An antibody Fv against a bacterial large polyvalent protein-associated domain-containing protein

The starting design was an antibody Fv lying across a mostly helical face of its target, a bacterial large polyvalent protein-associated domain-containing protein, or possibly one domain of it. Every verdict on binding here came from a prediction of the interface, and the structures too were computed, not measured.

Target: MFGAYKTKANKITGITWAEIGKKAMMHFKIIAARTKRRPYVRSAYFRKEKIFLELFWHHLYEKQNVRDKARRAKYFLCAIELIEHSRIAPTVKENPNRHGEMLYRFFGTAANGDAFVVQIKEVKRTGEKWLMSVFPKE

Starting design: VH: EVQLVQSGAEVKKPGSSVKVSCKASGYTFTDYDMHWVRQAPGQGLEWIGEISPELGLTKYNQKFKDRATLTVDKSTSTAYMELSSLRSEDTAVYYCAREYPEPFLRVFGVWGQGTLVTVSS VL: DIQMTQSPSSVSASVGDRVTITCKASQSISIFLAWYQQKPGKSPKLLIYKAKTLASGVPSRFSDSGSGTDFTLTISSLQPEDFATYFCQQYFSLPLTFGGGTKVEIK

A model of the two together, with the target as the first chain:
């Protein structure tokens, strides 16, 4: 039913959060340097609409588990590629915890075959879309 | 011990430029972003911008766009803030501050001692 | 830009008093709020970040409550070394912005 986008990108390498987070943040900062305001990439699926990226970092730092931050951040490059290039339809639902928000889940496969999920949040009132989380598919 | 040591106070005329230095020690300079914040007399703290030392990537408060320039010298572990077209409203103490205690959060656990820049005729 | 409104601008208190300082954001900043203490002629000192996490070496008499838009710094029993100016800071989005400060002074 739901297809998966196969990325050319692989997972970011490293063992510790310090290593992986530094690499992921460096790539994020390169993207952020392209804009003078909120960092974004444009989505192929949403017809070049902006997908804002800062919520991903906020959501990671809200986690207390260092291993979980590292596991998720490894997919940052894969998530960016998926957003920019995938036209494969996501699953969609209303956010059960917040009225006025839609949640989109896109399925991906990293170059080495590892499966992952990109979750995008839409604020229905404004239409703004945010990369909310990236995580391995179990 | 982590330290940020700034250059000394400066007195400048309107229309001129100032360049404040911030020498870092006690940590790996390229691992953490450096920020610049100022505090004018009778006003609160105002963020000027950030620089990521590894690649020299910057973001500026739009208020200072086109007047502020942040740079680093990785070989000396030194960050610089240059502010051009100075006016009396730029009179303030200028601080460098490093992100701490968690990397990549924009929260400042380490500050330089401050550099007073006075702009007067 | 996210505006940070801090109140009161000053408070007179005695050693042992409970002091509260409020900080209000113009939009939700989740937990991404920090508190700083600044003494005259000194640089700011980080007290609290992620709304409720004490920085290393900060006494437990300092605490924060709140999330979203409304945050309160509490000093449960004021000590002589706590007479200072306190600032909140949001780091939810750029530009980083600070509250106007609250001066805590001896009564």
């Amino acid at each position: 039913m739901f297809g998966a986008y196969k990325t050319k990108a692989n997972k970011i390498t490293g063992i510790t959060w310090a290593e992986i987070g530094k690499k992921a943040m460096m790539h994020f900062k390169i993207i952020a340097a392209r804009t003078k305001r909120r960092p974004y990439v444009r989505s192929a699926y949403f017809r070049k609409e902006k997908i804002f990226l800062e919520l991903f970092w906020h959501h990671l730092y809200e986690k207390q588990n260092v291993r979980d931050k590292a596991r998720r951040a490894k997919y940052f490059l894969c998530a960016i590629e998926l957003i920019e290039h995938s036209r494969i339809a996501p699953t969609v639902k209303e956010n059960p915890n917040r009225h006025g928000e839609m949640l989109y889940r896109f399925f991906g496969t990293a170059a080495n075959g590892d499966a992952f999920v990109v979750q995008i949040k839409e604020v229905k009132r404004t239409g703004e879309k945010w990369l909310m989380s990236v995580f391995p598919k179990e | 011990e982590v330290q940020l040591v700034q250059s000394g106070a400066e007195v400048k005329k309107p229309g001129s430029s100032v360049k404040v230095s911030c020498k870092a020690s006690g940590y790996t300079f390229t691992d953490y972003d450096m920020h610049w914040v100022r505090q004018a007399p009778g006003q609160g703290l105002e963020w000027i911008g950030e620089i990521s030392p590894e690649l020299g990537l910057t973001k500026y408060n739009q208020k200072f766009k086109d007047r502020a320039t942040l740079t680093v010298d990785k070989s000396t572990s030194t960050a610089y803030m240059e502010l051009s077209s100075l006016r009396s409203e730029d009179t303030a103490v200028y601080y460098c501050a490093r992100e701490y205690p968690e990397p990549f959060l924009r929260v400042f656990g380490v500050w330089g001692q401050g550099t007073l820049v006075t702009v007067s005729s | 830009d996210i505006q940070m409104t801090q109140s009161p601008s000053s408070v007179s208190a005695s050693v042992g008093d409970r002091v509260t300082i409020t900080c209000k954001a113009s939009q939700s900043i989740s937990i991404f709020l920090a508190w700083y203490q600044q003494k005259p002629g000194k640089s700011p000192k980080l007290l609290i970040y992620k709304a409720k996490t004490l920085a290393s070496g900060v006494p437990s008499r300092f605490s924060d409550s709140g999330s979203g838009t409304d945050f309160t710094l509490t000093i449960s029993s004021l000590q002589p070394e706590d007479f200072a100016t306190y600032f909140c800071q949001q780091y939810f989005s750029l530009p980083l912005t600070f509250g106007g400060g609250t001066k805590v002074e001896i009564k």

Residues are numbered sequentially along each chain. Heavy-chain Asp31, Asp33, Glu102 and Arg106 formed salt bridges with target Lys22, Lys29, Lys69 and Glu54, respectively. Heavy-chain Leu55, Leu57 and Phe104 covered the helical stretch from target Lys22 to Ile30, while the light chain rested against target His58, Tyr61 and Glu62. Each candidate was made from, and compared with, the best design so far, called the template.

The first candidate carried heavy-chain F104D in CDR-H3, where the phenylalanine lay against target Lys22 and Met25. It came out far behind in the prediction. The aspartate touched target Met25 and Lys29, but a small charged group was probably a poor substitute for a ring against methionine.

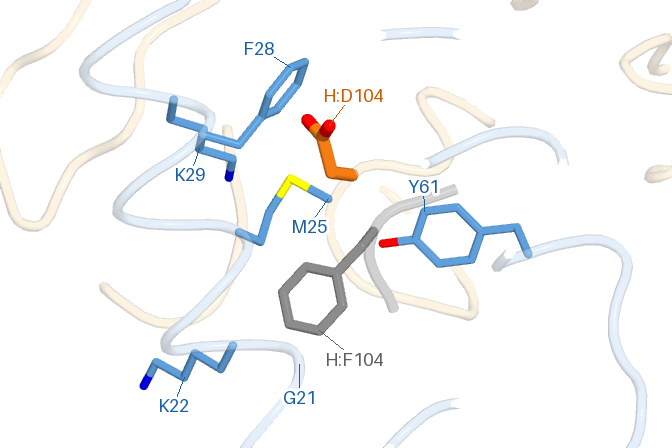
Heavy-chain F104D, with the old side chain gray, the new one orange, and target Gly21, Lys22, Met25, Phe28, Lys29 and Tyr61 blue. Each close-up shows one of several predicted models, with close polar atoms joined by dashes; the text follows the consensus of the predictions, so the two can differ.

Heavy-chain R106Y, in the same loop, replaced the arginine paired with target Glu54. This was predicted to weaken binding. The tyrosine hydrogen-bonded to target Lys29, which also gained a salt bridge from heavy-chain Glu50, but these apparently did not make up for the lost charge pair.

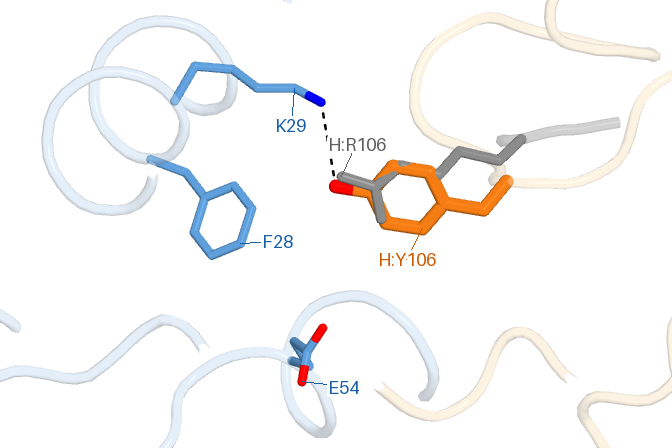
Heavy-chain R106Y with target Phe28, Lys29 and Glu54.

Light-chain F32Y added a hydroxyl to the CDR-L1 ring resting on target His58, Tyr61 and Glu62. It was predicted to be tolerated, without gain, and the template stayed. The pose shifted, bringing the tyrosine against target Arg38 and Glu54 with a hydrogen bond to the latter, seemingly an even trade.

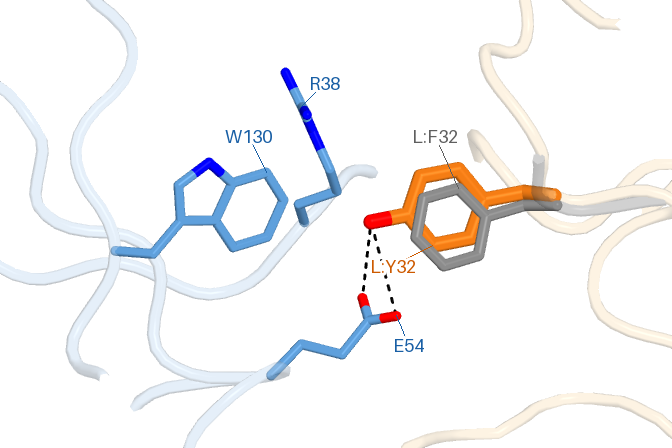
Light-chain F32Y with target Arg38, Glu54 and Trp130.

Heavy-chain S52D and R106Q together replaced the CDR-H2 serine hydrogen-bonded to target Lys29 and the arginine paired with target Glu54. The combination was predicted to be severely damaging. No reliable pose emerged; losing the salt bridge may have contributed, but the two effects could not be separated.

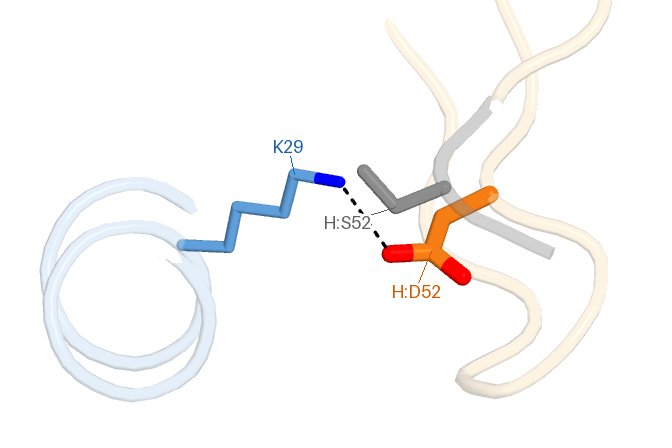
Heavy-chain S52D with target Lys29.

Another candidate combined heavy-chain S52G with light-chain F32L, changing that serine beside target Lys29 and the ring on target His58, Tyr61 and Glu62. In the prediction it fell far behind. The Fv could not be placed with confidence, so a looser loop and a lost aromatic surface remained only possible causes.

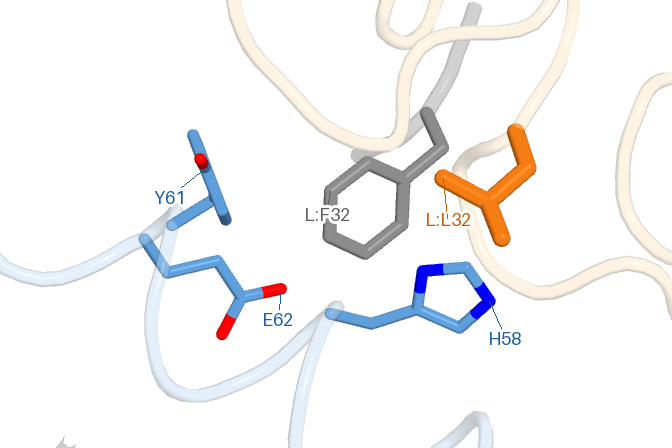
Light-chain F32L with target His58, Tyr61 and Glu62.

Heavy-chain L57I altered a CDR-H2 leucine in contact with target Lys29 and Ile30. It was predicted to improve binding and became the template. The isoleucine kept both contacts and added target Ala33. Heavy-chain Pro103 settled against target Trp17, Gly21 and Met25, although heavy-chain Leu55 left Ile30. Branching nearer the backbone probably fitted this nonpolar patch better.

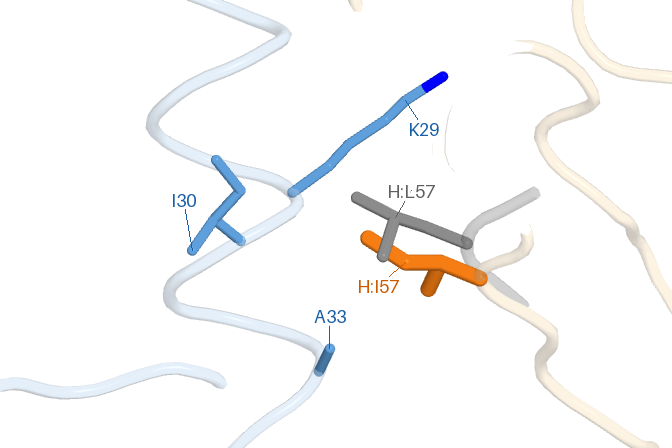
Heavy-chain L57I with target Lys29, Ile30 and Ala33.

Light-chain S30Y replaced a CDR-L1 serine hydrogen-bonded to target Glu62. This candidate came out behind in the prediction. The tyrosine only grazed target Glu62, Arg98 and Lys121, suggesting that in this pose it gave up a hydrogen bond without finding a surface for its ring.

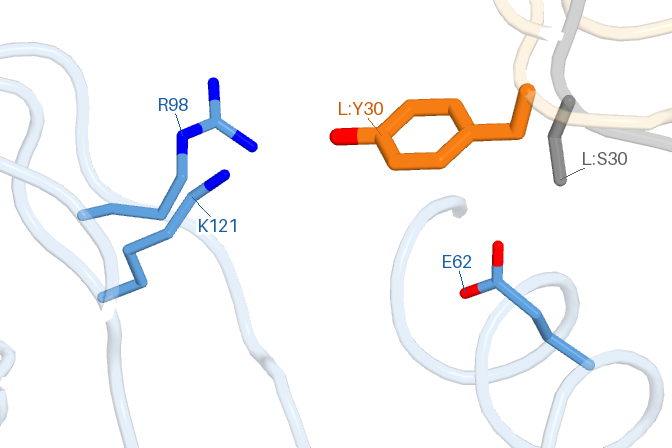
Light-chain S30Y with target Glu62, Arg98 and Lys121.

Light-chain S30R put a positive charge in place of the same partner of target Glu62. Predicted binding was essentially unchanged, and the serine was kept. Arginine formed a salt bridge with Glu62 and a hydrogen bond to target His59, but heavy-chain Pro103 lost its packing, perhaps cancelling the benefit.

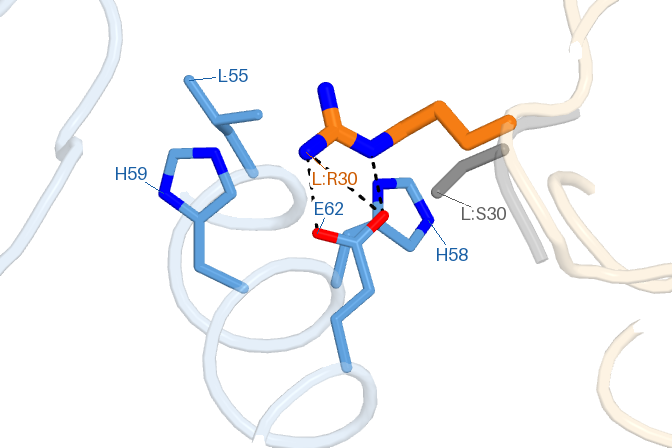
Light-chain S30R with target Leu55, His58, His59 and Glu62.

Heavy-chain L55V shortened the CDR-H2 leucine lying on target Met26. The mutation was predicted to impair binding greatly. Valine still reached Met26, but heavy-chain Ile57 lost target Lys29, and heavy-chain Pro103 lost target Trp17 and Met25. Leucine's shape may have helped seat the surrounding loops.

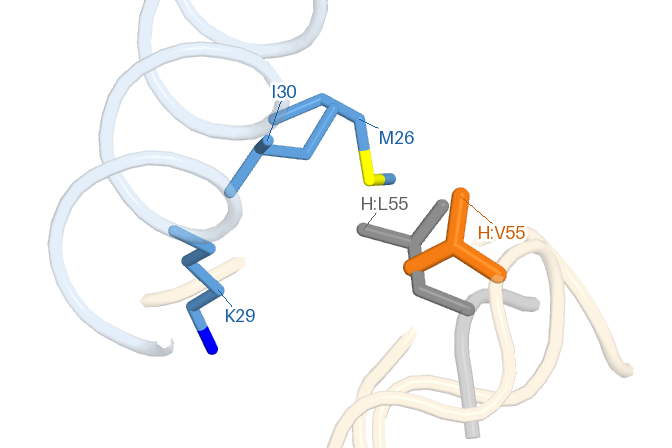
Heavy-chain L55V with target Met26, Lys29 and Ile30.

Heavy-chain L55A was then paired with light-chain F32Y, changing the leucine on target Met26 and the ring now on target His58 and Tyr61. Together they were predicted to weaken binding sharply, and no dependable pose was found. The alanine was the likelier cause, since F32Y alone had been neutral, though on an earlier template.

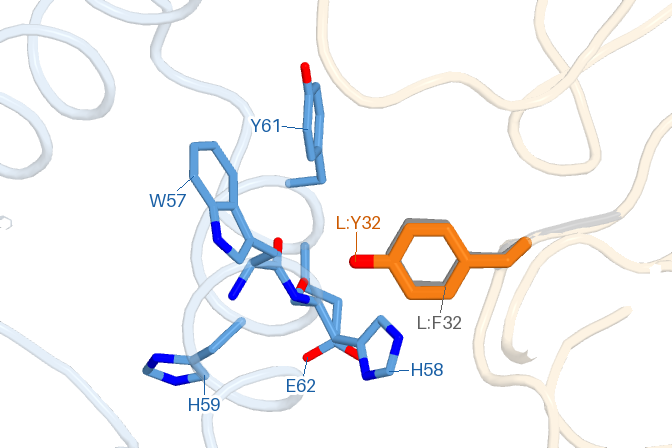
Light-chain F32Y with target Trp57, His58, His59, Tyr61 and Glu62.

Heavy-chain S52Q and L55I changed the serine, by now only brushing target Lys29, and the leucine on target Met26. The prediction put this candidate far behind. In a shifted pose, the glutamine skimmed target Lys29 and Ala33, and the isoleucine met target Ile30 instead of Met26. Either mutation could have unsettled CDR-H2.

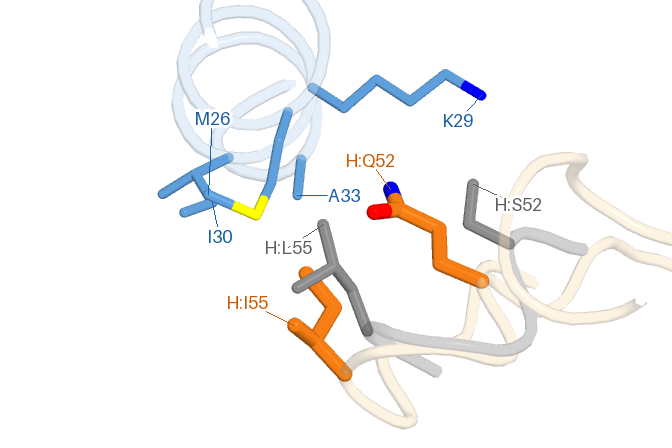
Heavy-chain L55I and S52Q with target Met26, Lys29, Ile30 and Ala33.

Light-chain K50V removed a CDR-L2 lysine that sat near another positive charge, target Lys69. It was predicted to be highly damaging. Relieving repulsion might have been expected to help, and with no trustworthy pose the contacts offered no explanation.

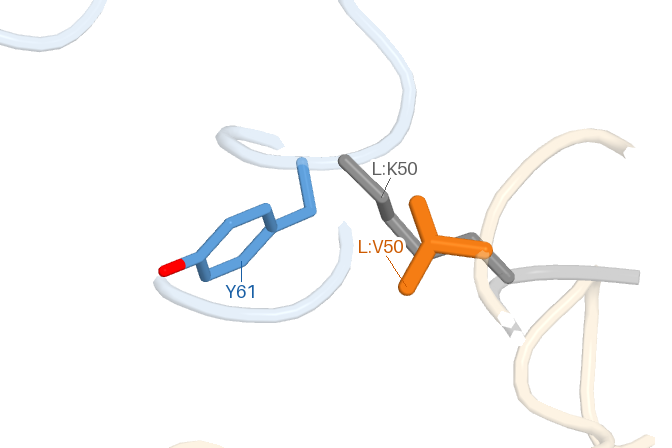
Light-chain K50V with target Tyr61.

Heavy-chain D33Y replaced the CDR-H1 aspartate paired with target Lys29. Binding was predicted to weaken drastically. The complex could not be modelled with confidence, plausibly because a bulky neutral ring now stood where the lysine had found a compact countercharge.

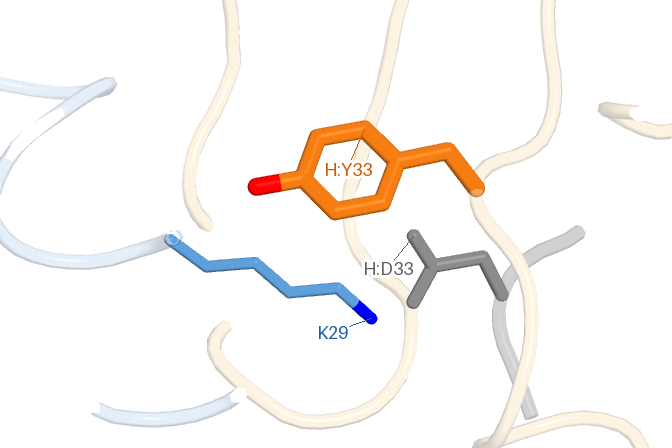
Heavy-chain D33Y with target Lys29.

Heavy-chain E102D shortened a CDR-H3 glutamate that, in this template, made only glancing contact with target Trp17, Tyr61 and Lys69. It came out level in the prediction and was not carried forward. The aspartate hydrogen-bonded to Trp17 and lay against Tyr61, gains perhaps offset by the cost of taking water away from a carboxylate.

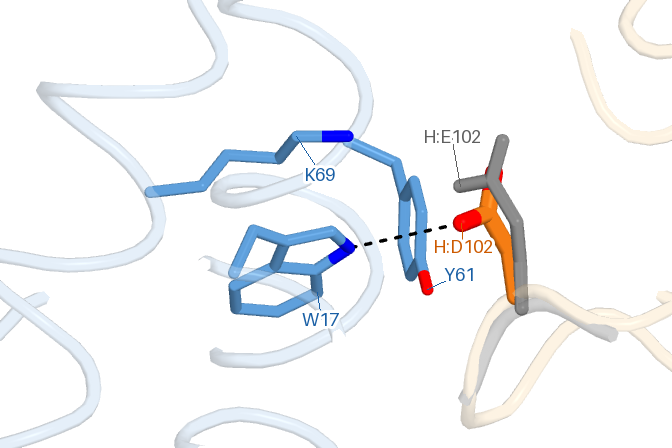
Heavy-chain E102D with target Trp17, Tyr61 and Lys69.

Heavy-chain E99T changed a CDR-H3 glutamate with no consistent target contact. It was predicted to strengthen binding and joined L57I in the template. The threonine made no lasting contact either, but the pose moved. Heavy-chain Glu54, Leu55 and Lys59 gained packing against target Met26, Ile30 and Ala33, respectively, while heavy-chain Ile57 and Pro103 gave some up. The benefit was presumably indirect, through the way the loop sat.

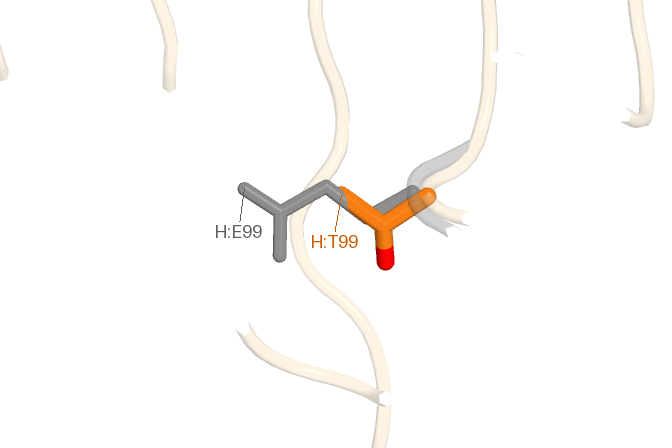
Heavy-chain E99T, with no target residue near enough to be drawn.

Light-chain S30Y and S93Q changed two serines, the first now without a stable target contact and the second, in CDR-L3, touching target Arg38. The pair was predicted to be advantageous and was kept. The tyrosine lay against target Trp130, and the glutamine against target Arg37 and Arg38. The shifted pose may have offered the ring a partner it had lacked earlier, but neither mutation was tested alone on this template, so neither could take the credit.

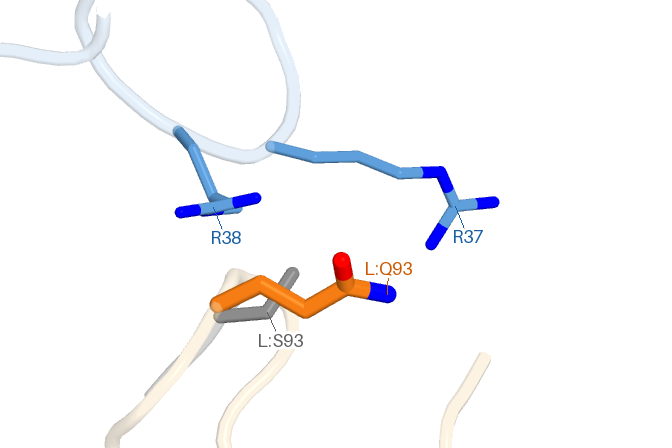
Light-chain S93Q with target Arg37 and Arg38.

The best design overall thus carried heavy-chain L57I and E99T with light-chain S30Y and S93Q. It came out far ahead of the start in the prediction, with a confidently modelled interface.

Final design: VH: EVQLVQSGAEVKKPGSSVKVSCKASGYTFTDYDMHWVRQAPGQGLEWIGEISPELGITKYNQKFKDRATLTVDKSTSTAYMELSSLRSEDTAVYYCARTYPEPFLRVFGVWGQGTLVTVSS VL: DIQMTQSPSSVSASVGDRVTITCKASQSIYIFLAWYQQKPGKSPKLLIYKAKTLASGVPSRFSDSGSGTDFTLTISSLQPEDFATYFCQQYFQLPLTFGGGTKVEIK

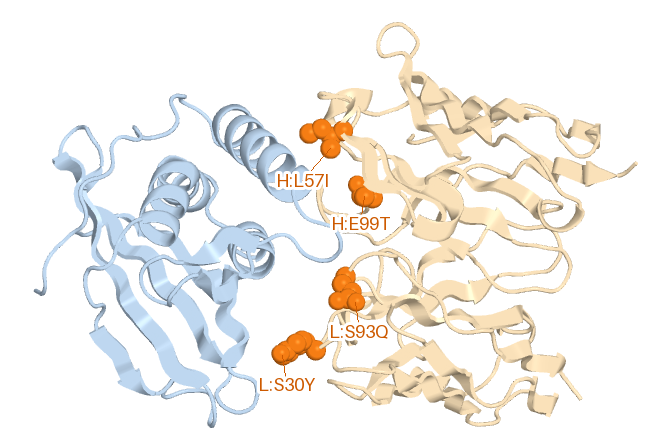
The whole final complex, with the target pale blue, the binder pale orange and the side chains that differ from the start as orange spheres.

Against this target, the predictions favored matched charges around a nonpolar core. Heavy-chain Asp33 paired with target Lys29 and heavy-chain Arg106 with target Glu54, and replacing either was predicted to impair binding. Heavy-chain Asp31 and Glu54 met target Lys22, and light-chain Lys50 ended up paired with target Glu62. The core did best with leucine at heavy-chain 55 and isoleucine at 57, covering target Met26, Lys29, Ile30 and Ala33, and with the ring of heavy-chain Phe104 against target Met25, Trp57, His58 and Tyr61. Neutral threonine was preferred to glutamate at heavy-chain 99.

On the light chain, the favored design placed aromatic Phe32 on target His58, Tyr30 and Phe92 on target Trp130, and Gln93 and Leu94 along the target loop at Arg37 and Arg38. The predictions argued against shortening heavy-chain Leu55, putting an acid at heavy-chain 104, or trading light-chain Lys50 for valine. They also urged caution at heavy-chain Ser52, although it was only ever changed alongside another residue.